Editing an antibody against a DUF3562 protein

The target was a DUF3562 domain-containing protein from Nocardiaceae, or possibly a single domain of it. The modelled site lay across several helices and a connecting loop.

Target sequence: MTTTNESEHLAAVQDRLTAALPGVSRHDIEQTVAAEYARFEGRSVRDFVPLFVERNAREALRSVAPH

Starting antibody, heavy and light variable domains: VH: QVQLVQSGAEVKKPGSSVKVSCKASGGIFSEIVFSWVRQAPGQGLEWMGWIVAINGKTNYAQKFQGRVIITADESSNTAYMELNSLKSEDTAVYYCAKMYVFLSDDGTPGLDAVLDIWGQGTMVTVSS VL: DIVLTQTPLSLPVSLGDQASISCRSSQSLLDSDGNSHPHWYLQKPGQSPKLLIYKTSNRASGVPDRFSGSGSGTDFTLKISRVEAEDLGVYFCSQSDEGPRITFGAGTKLELK

The two are predicted to dock like this:
């Protein structure tokens, strides 16, 4: 799987999180997604990376969202 | 939380195809990995394959490679399993299940997984 | 492919008995982290399978503590300390490897004598 393919999937993650978390800025979503994605740098199995990024970012952003 | 509801029973002739649906609710479709497992009458469980809903990536058991097609449709929150060139030996209950993917200690996702939520099953009977 | 061999294939019991089910793998199930990967499912009569034990010994949500799993490498055991009527059914061990790709044992039917 190429870095370009993952970039497309991550952009879709950002769009879904924006729609699901209307009280959270796009900037915070992008920063959280980037941080979660970075945690998988160098991992050999990539098929599930976007799934973990979205799940982990949603969890992290839920703790911020109450404002 | 996630619930999986499958399409109804089907009776098929040898040589035809079947497409079973699995509608997900109560969760986030893009975060689901769907797995398909079948069980012939009086027999054990046979894993067929999975699909990662977010990116469409599939993995098929070697026994079914070339005959099975697994797809996911976000607009309907539904996963599908199509089995082609049916034989009488394909008579079985077909289950969809949600796959929980583990993260290894070194942070690698997908080295291990379990099927934590199952659909109700769809009986497919292949007879002449 | 990894083969999982379950013994016994049928286990007749009385309610209140202790039950023990074996699962043997054709290859070691230790991963690179040193963790064993076998999982257990229960299929009650007329129902879908349900996750019972994951990663050798961890009970899934809602699974009573009378169920325990143990083992390492190639040999794994599921124990039920006091069999209840709701425990009857077919127990499948499973593992996932490369991919992950899932395989199941043939099943052990826990049934009344």
């Amino acid at each position: 799987m190429t870095t370009t393919n993952e970039s497309e999937h991550l952009a879709a993650v950002q769009d879904r999180l924006t729609a699901a978390l209307p009280g959270v800025s796009r900037h915070d979503i992008e920063q959280t997604v980037a941080a979660e994605y970075a945690r998988f740098e160098g991992r050999s199995v990539r098929d599930f990376v976007p799934l973990f990024v979205e799940r982990n970012a949603r969890e992290a952003l839920r703790s911020v969202a109450p404002h | 939380q996630v619930q999986l509801v499958q399409s109804g029973a089907e009776v098929k002739k040898p040589g035809s195809s079947v497409k079973v649906s699995c509608k997900a609710s109560g969760g986030i479709f893009s975060e689901i990995v769907f797995s398909w497992v079948r069980q012939a009458p009086g027999q054990g469980l046979e894993w067929m394959g999975w699909i990662v809903a977010i990116n469409g990536k599939t993995n098929y058991a070697q026994k079914f490679q070339g005959r099975v097609i697994i797809t996911a449709d976000e607009s309907s929150n539904t996963a599908y399993m199509e089995l082609n060139s049916l034989k009488s030996e394909d008579t079985a209950v077909y289950y969809c299940a949600k796959m929980y993917v583990f993260l290894s200690d070194d942070g690698t996702p997908g080295l291990d997984a379990v099927l934590d939520i199952w659909g109700q099953g769809t009986m497919v009977t292949v007879s002449s | 492919d990894i083969v999982l061999t379950q013994t016994p294939l049928s286990l007749p019991v009385s309610l209140g008995d202790q039950a023990s089910i074996s699962c043997r793998s054709s290859q070691s199930l230790l991963d690179s982290d040193g963790n064993s990967h076998p999982h257990w499912y229960l299929q009650k009569p007329g129902q879908s399978p349900k996750l019972l034990i994951y990663k050798t010994s961890n009970r899934a949500s809602g699974v009573p503590d009378r169920f325990s799993g143990s083992g390492s490498g190639t040999d794994f055991t599921l124990k039920i300390s006091r069999v209840e009527a709701e425990d009857l059914g077919v127990y499948f061990c499973s593992q996932s490897d490369e991919g992950p790709r899932i395989t199941f044992g043939a099943g052990t039917k826990l049934e009344l004598k």

The site contained hydrophobic residues, including F40, F48, L51 and F52, alongside charged ones such as R16, R39, R43, D47, E54, R55 and R58. Below, antibody residues are always marked heavy or light, and unmarked residues belong to the target. Numbering is sequential along each chain. All structures were computed, as was every judgment of whether an edit helped, hurt or preserved binding. Each mutant was made from, and compared with, the working design, meaning the best sequence up to that point.

The first mutant, heavy L103I with light P100S, was predicted to bind less tightly than the starting antibody. Isoleucine still rested against F52, but serine only grazed F48, where proline had packed. Losing that nonpolar contact may have contributed.

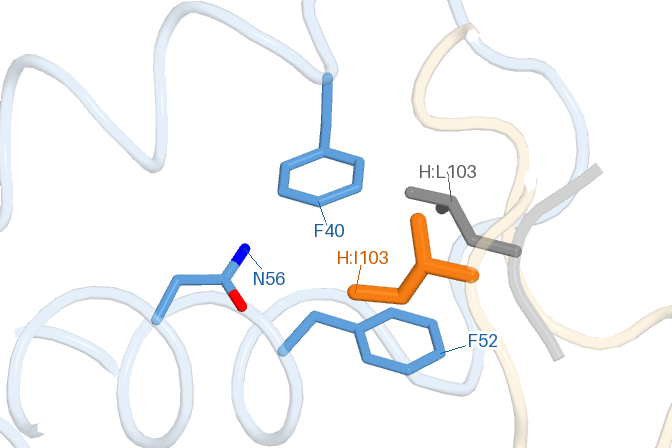
Heavy L103I near F40, F52 and N56, with the old side chain in gray, the new one in orange and target residues in blue. Throughout, dashed lines are the polar contacts of just the one model drawn; some don't hold up in repeat predictions, and the text doesn't count them.

Following heavy G56D and heavy F102Y, modelled binding was about unchanged. Neither new side chain held a steady target contact. Elsewhere, heavy Y100 gained R55 and heavy L111 gained F48, while heavy P109 left F48 and F52 and heavy D106 lost its backbone hydrogen bond to R43. The edits were not kept.

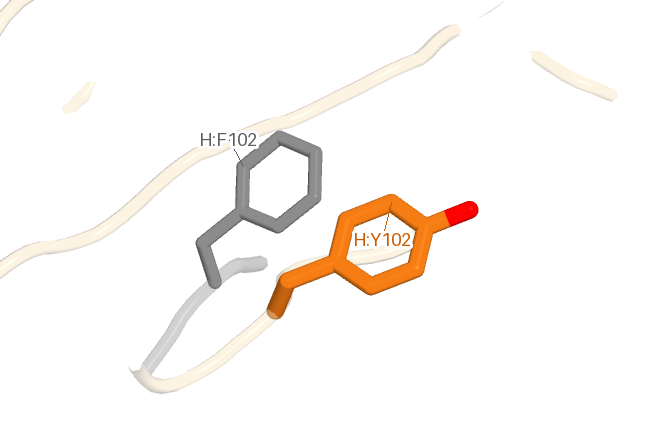
Heavy F102Y, with no target residue near enough to draw.

Benchmarked against the working design, heavy E31L with heavy G110S ranked about equally for predicted binding and was set aside. Leucine gave up a salt bridge to R58 but also removed a negative charge beside E54, so lost attraction and relieved repulsion may have cancelled. The serine made no steady contact.

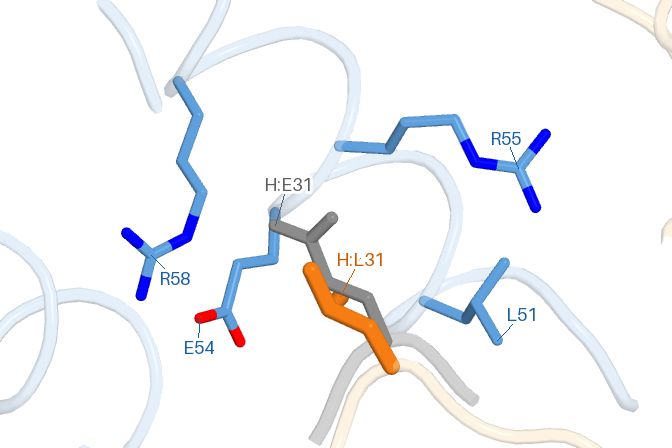
Heavy E31L with L51, E54, R55 and R58.

Together, heavy V33I, heavy D106Y and heavy L111M greatly weakened the predicted association. The original residues had packed against F48, made a backbone hydrogen bond to R43 and brushed V45, respectively. The mutant could not be placed reliably on the target, leaving the cause unclear.

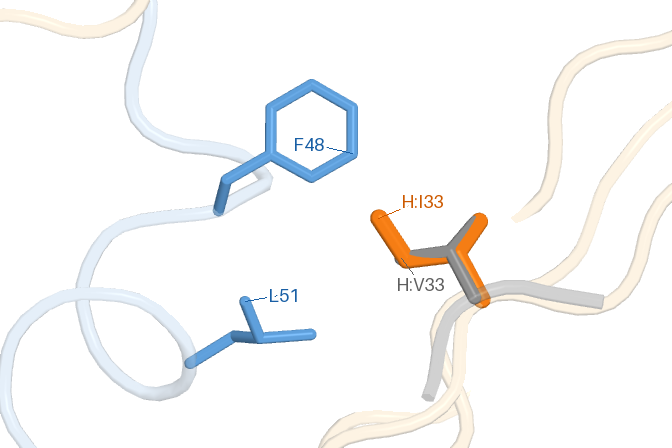
Heavy V33I with F48 and L51.

Predicted affinity for heavy P109G with light P100L went down. Leucine kept the light chain's contact with F48, but the heavy-chain proline had lain against F40, F48 and F52, whereas glycine merely brushed R43. Heavy L111 took up contacts with two of those rings, so greater loop flexibility may have mattered as well as lost packing.

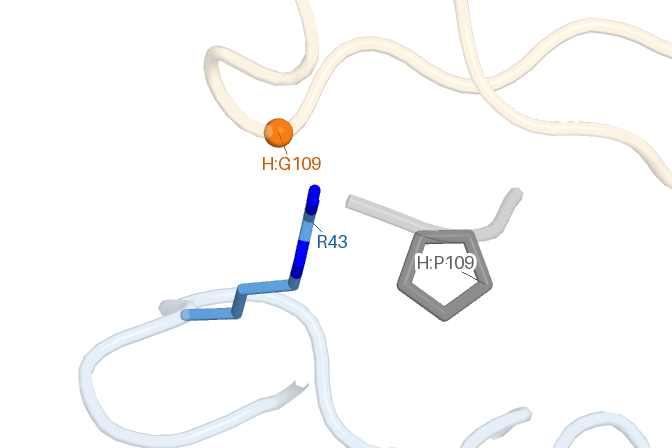
Heavy P109G near R43, with the old binder laid onto the new pose.

Heavy I28T with heavy Y100S produced looser computed binding. Isoleucine had packed against R58 and tyrosine had just reached R55. Smaller polar side chains might cover these arginines poorly, although the modelled complex was too uncertain to confirm this.

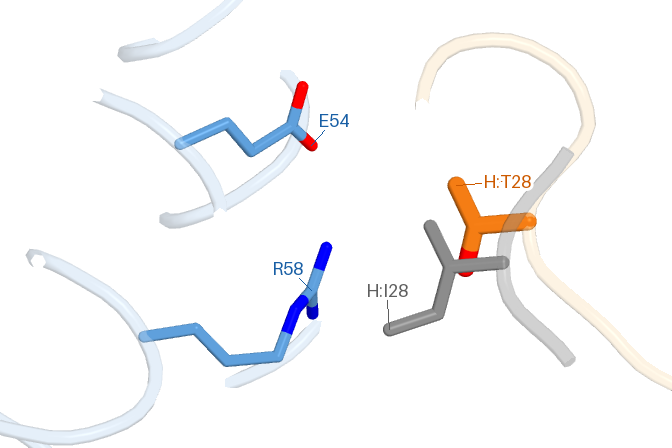
Heavy I28T with E54 and R58.

The mutant carrying heavy L103I and heavy G110N was predicted to bind less tightly. Isoleucine kept F52 and added R55, while asparagine found no steady partner. Two backbone hydrogen bonds to R43 disappeared and one to R39 formed, suggesting an unfavorable shift in the third heavy-chain binding loop, CDR-H3.

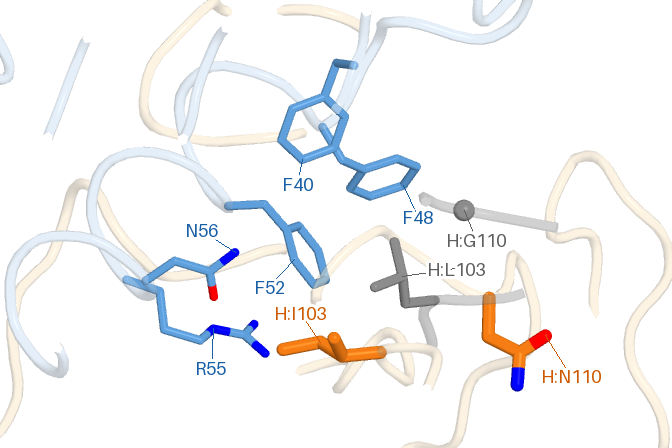
Heavy L103I and heavy G110N with F40, F48, F52, R55 and N56.

Following heavy V33T, heavy G56D and heavy F102Y, the complex showed improved predicted binding, and all three edits entered the working design. The latter two had been about neutral as a pair, which pointed to heavy V33T, at least in their company. Threonine resembles valine in shape but carries a hydroxyl, and it packed against F48 just as valine had, so its own contacts did not explain the gain. Nearby contacts shifted much as they had with the pair alone, except that heavy D106 kept its bond to R43 and heavy L103 now also reached that arginine.

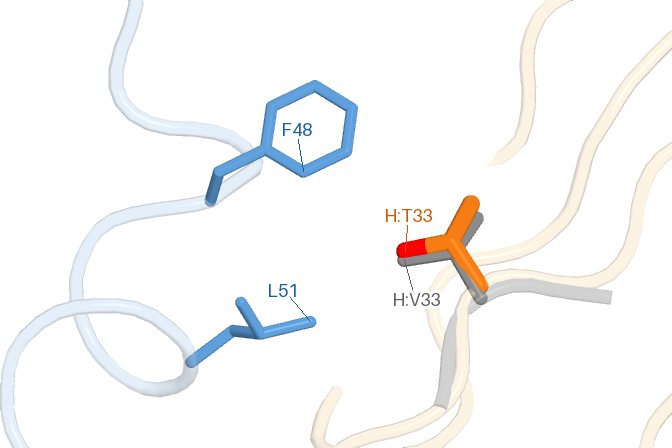
Heavy V33T with F48 and L51.

Against this new working design, heavy E31T with heavy N55Y ranked lower for predicted binding. Threonine lost the salt bridge to R58. Tyrosine touched H9 and P50 but lacked the asparagine's hydrogen bond to the D47 backbone, and its bulk may explain why heavy I54 lost P50 and L51.

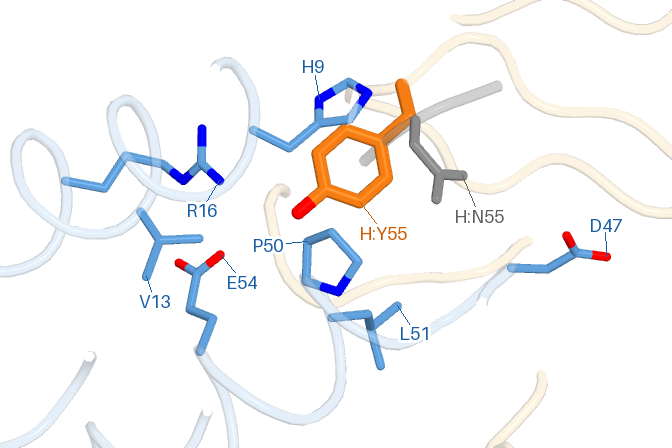
Heavy N55Y with neighbors including H9, D47, P50 and L51.

Heavy V101Y and heavy L111V sharply weakened the modelled association. Both original side chains had packed against F48 and F52. No trustworthy arrangement emerged, but enlarging one while shrinking the other plausibly spoiled the fit around these rings.

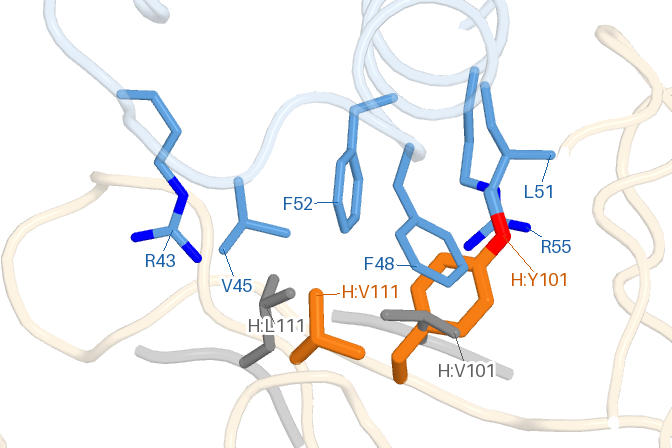
Heavy V101Y and heavy L111V with neighbors including V45, F48, F52 and R55.

For heavy W50L, heavy L111W and light G99S, predicted affinity fell steeply. The edits removed a broad ring from D47 and F48, put one where leucine had met F48 and F52, and added a side chain near V45. Disrupted packing around F48 was a reasonable inference, though the mutant's position was unresolved.

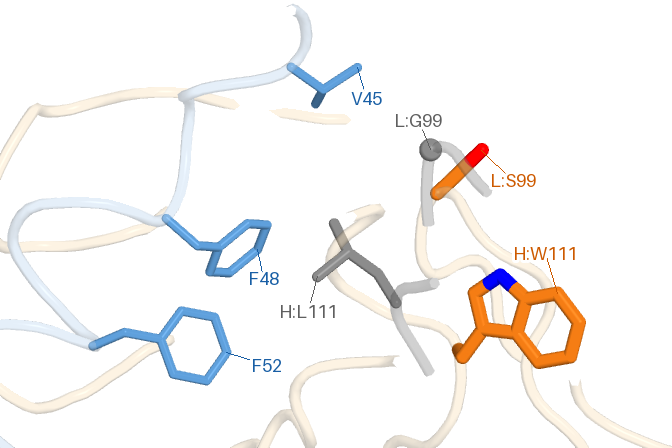
Heavy L111W and light G99S with V45, F48 and F52.

Heavy Y100P with light G99R produced far looser computed binding, with no dependable model of the complex. Proline removed the ring that had lain against R55 and would constrain the backbone. Arginine introduced bulk and charge where glycine had skimmed the nonpolar V45 and F48. Either could have been harmful.

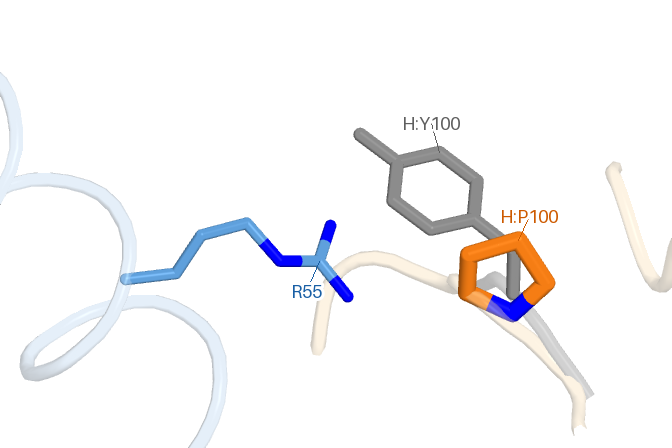
Heavy Y100P near R55, with the mutant laid onto the earlier design's pose.

The mutant with heavy V52A and heavy N55H was expected to bind less tightly than the working design. Alanine still met F48 but no longer reached L51. Histidine, like tyrosine before it, touched H9 and P50 without bonding to the D47 backbone.

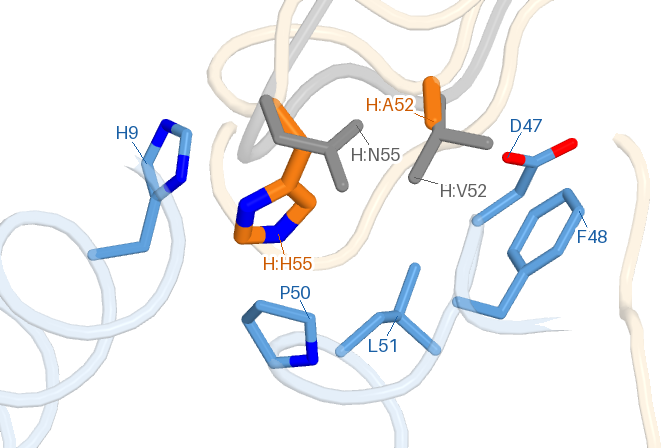
Heavy N55H and heavy V52A with H9, D47, F48, P50 and L51.

Following heavy L103E and light P100V, predicted binding improved, and both edits joined the working design. Leucine had packed against F40, R43 and F52. Glutamate kept both aromatic contacts and formed salt bridges with R39 and R43, illustrating how its methylene groups can lie against rings while its tip pairs with positive charges. Valine preserved the light chain's contact with F48, although heavy T33 lost its own. The salt bridges offered the likeliest explanation, but neither edit was tested alone.

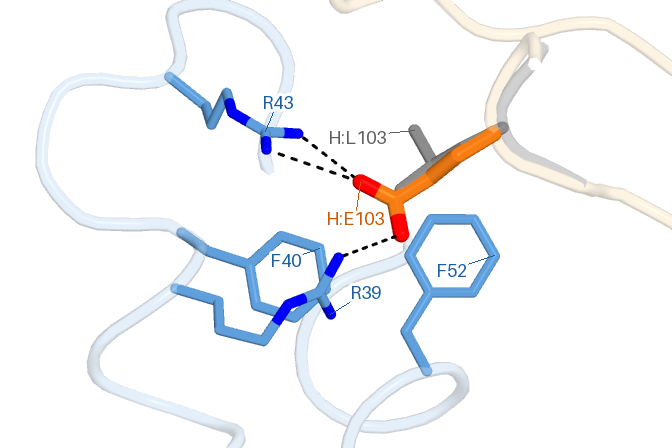
Heavy L103E with R39, F40, R43 and F52.

Benchmarked against that design, heavy I54L, heavy E103D and light V100Y together ranked far lower for predicted binding. Aspartate, one carbon shorter than glutamate, retained R43 and F52 but lost R39 and F40. Leucine added H9 to the contacts with P50 and L51, and tyrosine still met F48, while heavy L111 lost that ring. Shorter reach and crowding may both have contributed.

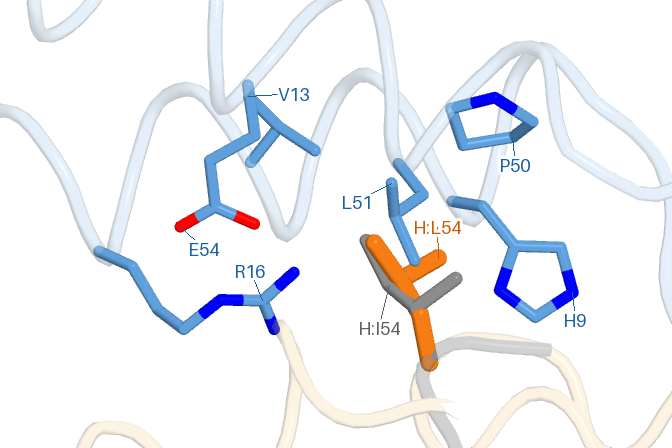
Heavy I54L with neighbors including H9, P50 and L51.

Relative to the working design, heavy V101W with heavy P109E greatly weakened the predicted association. Valine had fitted against F48 and F52 and made a backbone hydrogen bond to R55, while proline by then had no steady contact. Tryptophan, like the earlier tyrosine, may have been too large, but there was no reliable structure to check.

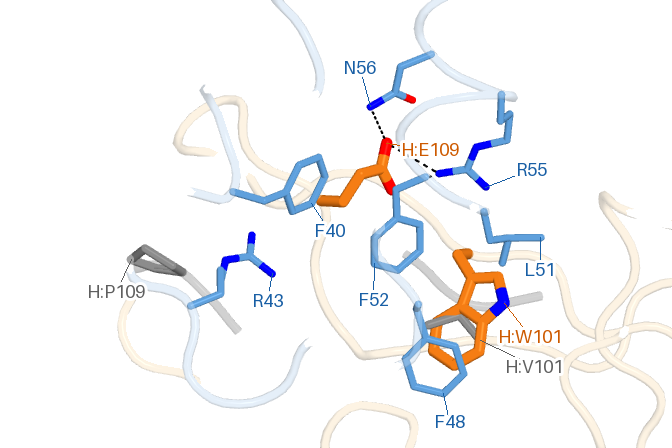
Heavy V101W and heavy P109E with neighbors including R43, F48, F52 and R55.

Predicted affinity for heavy N55D with heavy Y100W dropped. Tryptophan kept the contact with R55. Aspartate stayed against H9 but lost the bond to the D47 backbone, consistent with its lacking asparagine's hydrogen-bond donor. Heavy K57 gained a salt bridge to D47, while heavy L111 and light V100 both left F48.

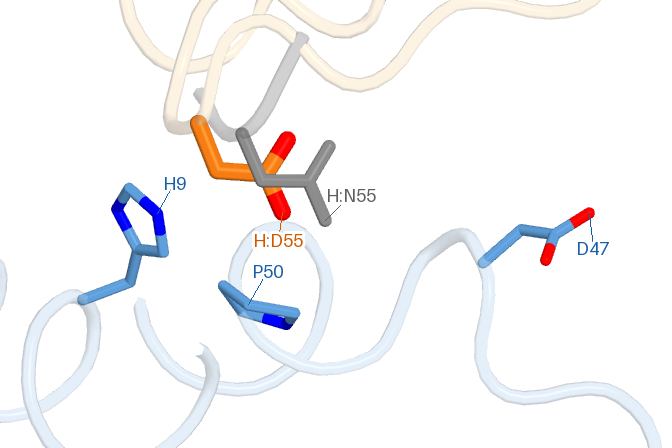
Heavy N55D with H9, D47 and P50.

Heavy I54L, heavy Y100S and light G99L produced much looser modelled binding. Serine lost the packing against R55, and the light-chain leucine only brushed V45, as glycine had. Heavy L54 again added H9, but heavy I28 and heavy S30 parted from R58 and R16, respectively. No single edit could be blamed.

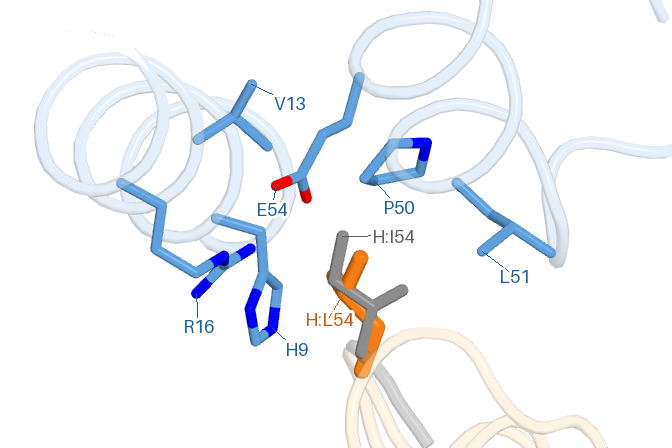
Heavy I54L with H9, V13, R16, P50, L51 and E54.

The best design overall carried heavy V33T, heavy G56D, heavy F102Y, heavy L103E and light P100V. Its interface was modelled confidently, and its predicted binding was far better than that of the starting antibody.

Final sequence: VH: QVQLVQSGAEVKKPGSSVKVSCKASGGIFSEITFSWVRQAPGQGLEWMGWIVAINDKTNYAQKFQGRVIITADESSNTAYMELNSLKSEDTAVYYCAKMYVYESDDGTPGLDAVLDIWGQGTMVTVSS VL: DIVLTQTPLSLPVSLGDQASISCRSSQSLLDSDGNSHPHWYLQKPGQSPKLLIYKTSNRASGVPDRFSGSGSGTDFTLKISRVEAEDLGVYFCSQSDEGVRITFGAGTKLELK

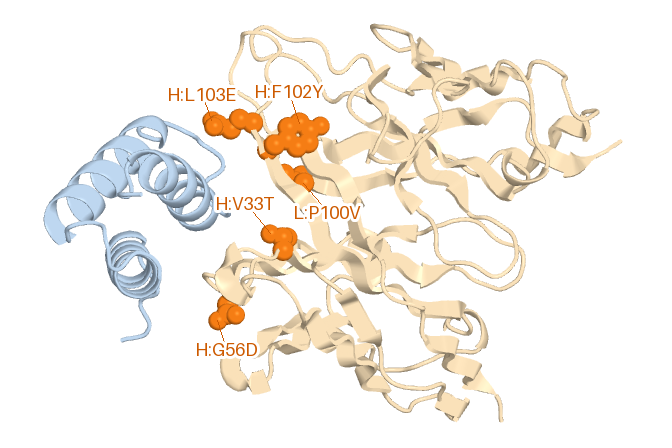
The whole final complex, with the target in pale blue, the antibody in pale orange and side chains changed from the start as orange spheres.

The predictions favored a close hydrophobic fit around F48, supplied by heavy W50, heavy V52, heavy M99 and light V100, with heavy V101 and heavy L111 also covering F52. They preferred threonine to valine at heavy 33 and appeared to favor an acid at heavy 103 long enough to reach both R39 and R43. At the rim, the favored design kept asparagine at heavy 55 for the D47 backbone, tyrosine at heavy 100 for R55, and isoleucines at heavy 28 for R58 and heavy 54 for P50 and L51.

Because edits came in groups, the warnings were less certain for any one position. The predictions disfavored mutants with large aromatics at heavy 101, substitutions at heavy 55, heavy 100, heavy 109 or heavy 111, or a side chain in place of the glycine at light 99.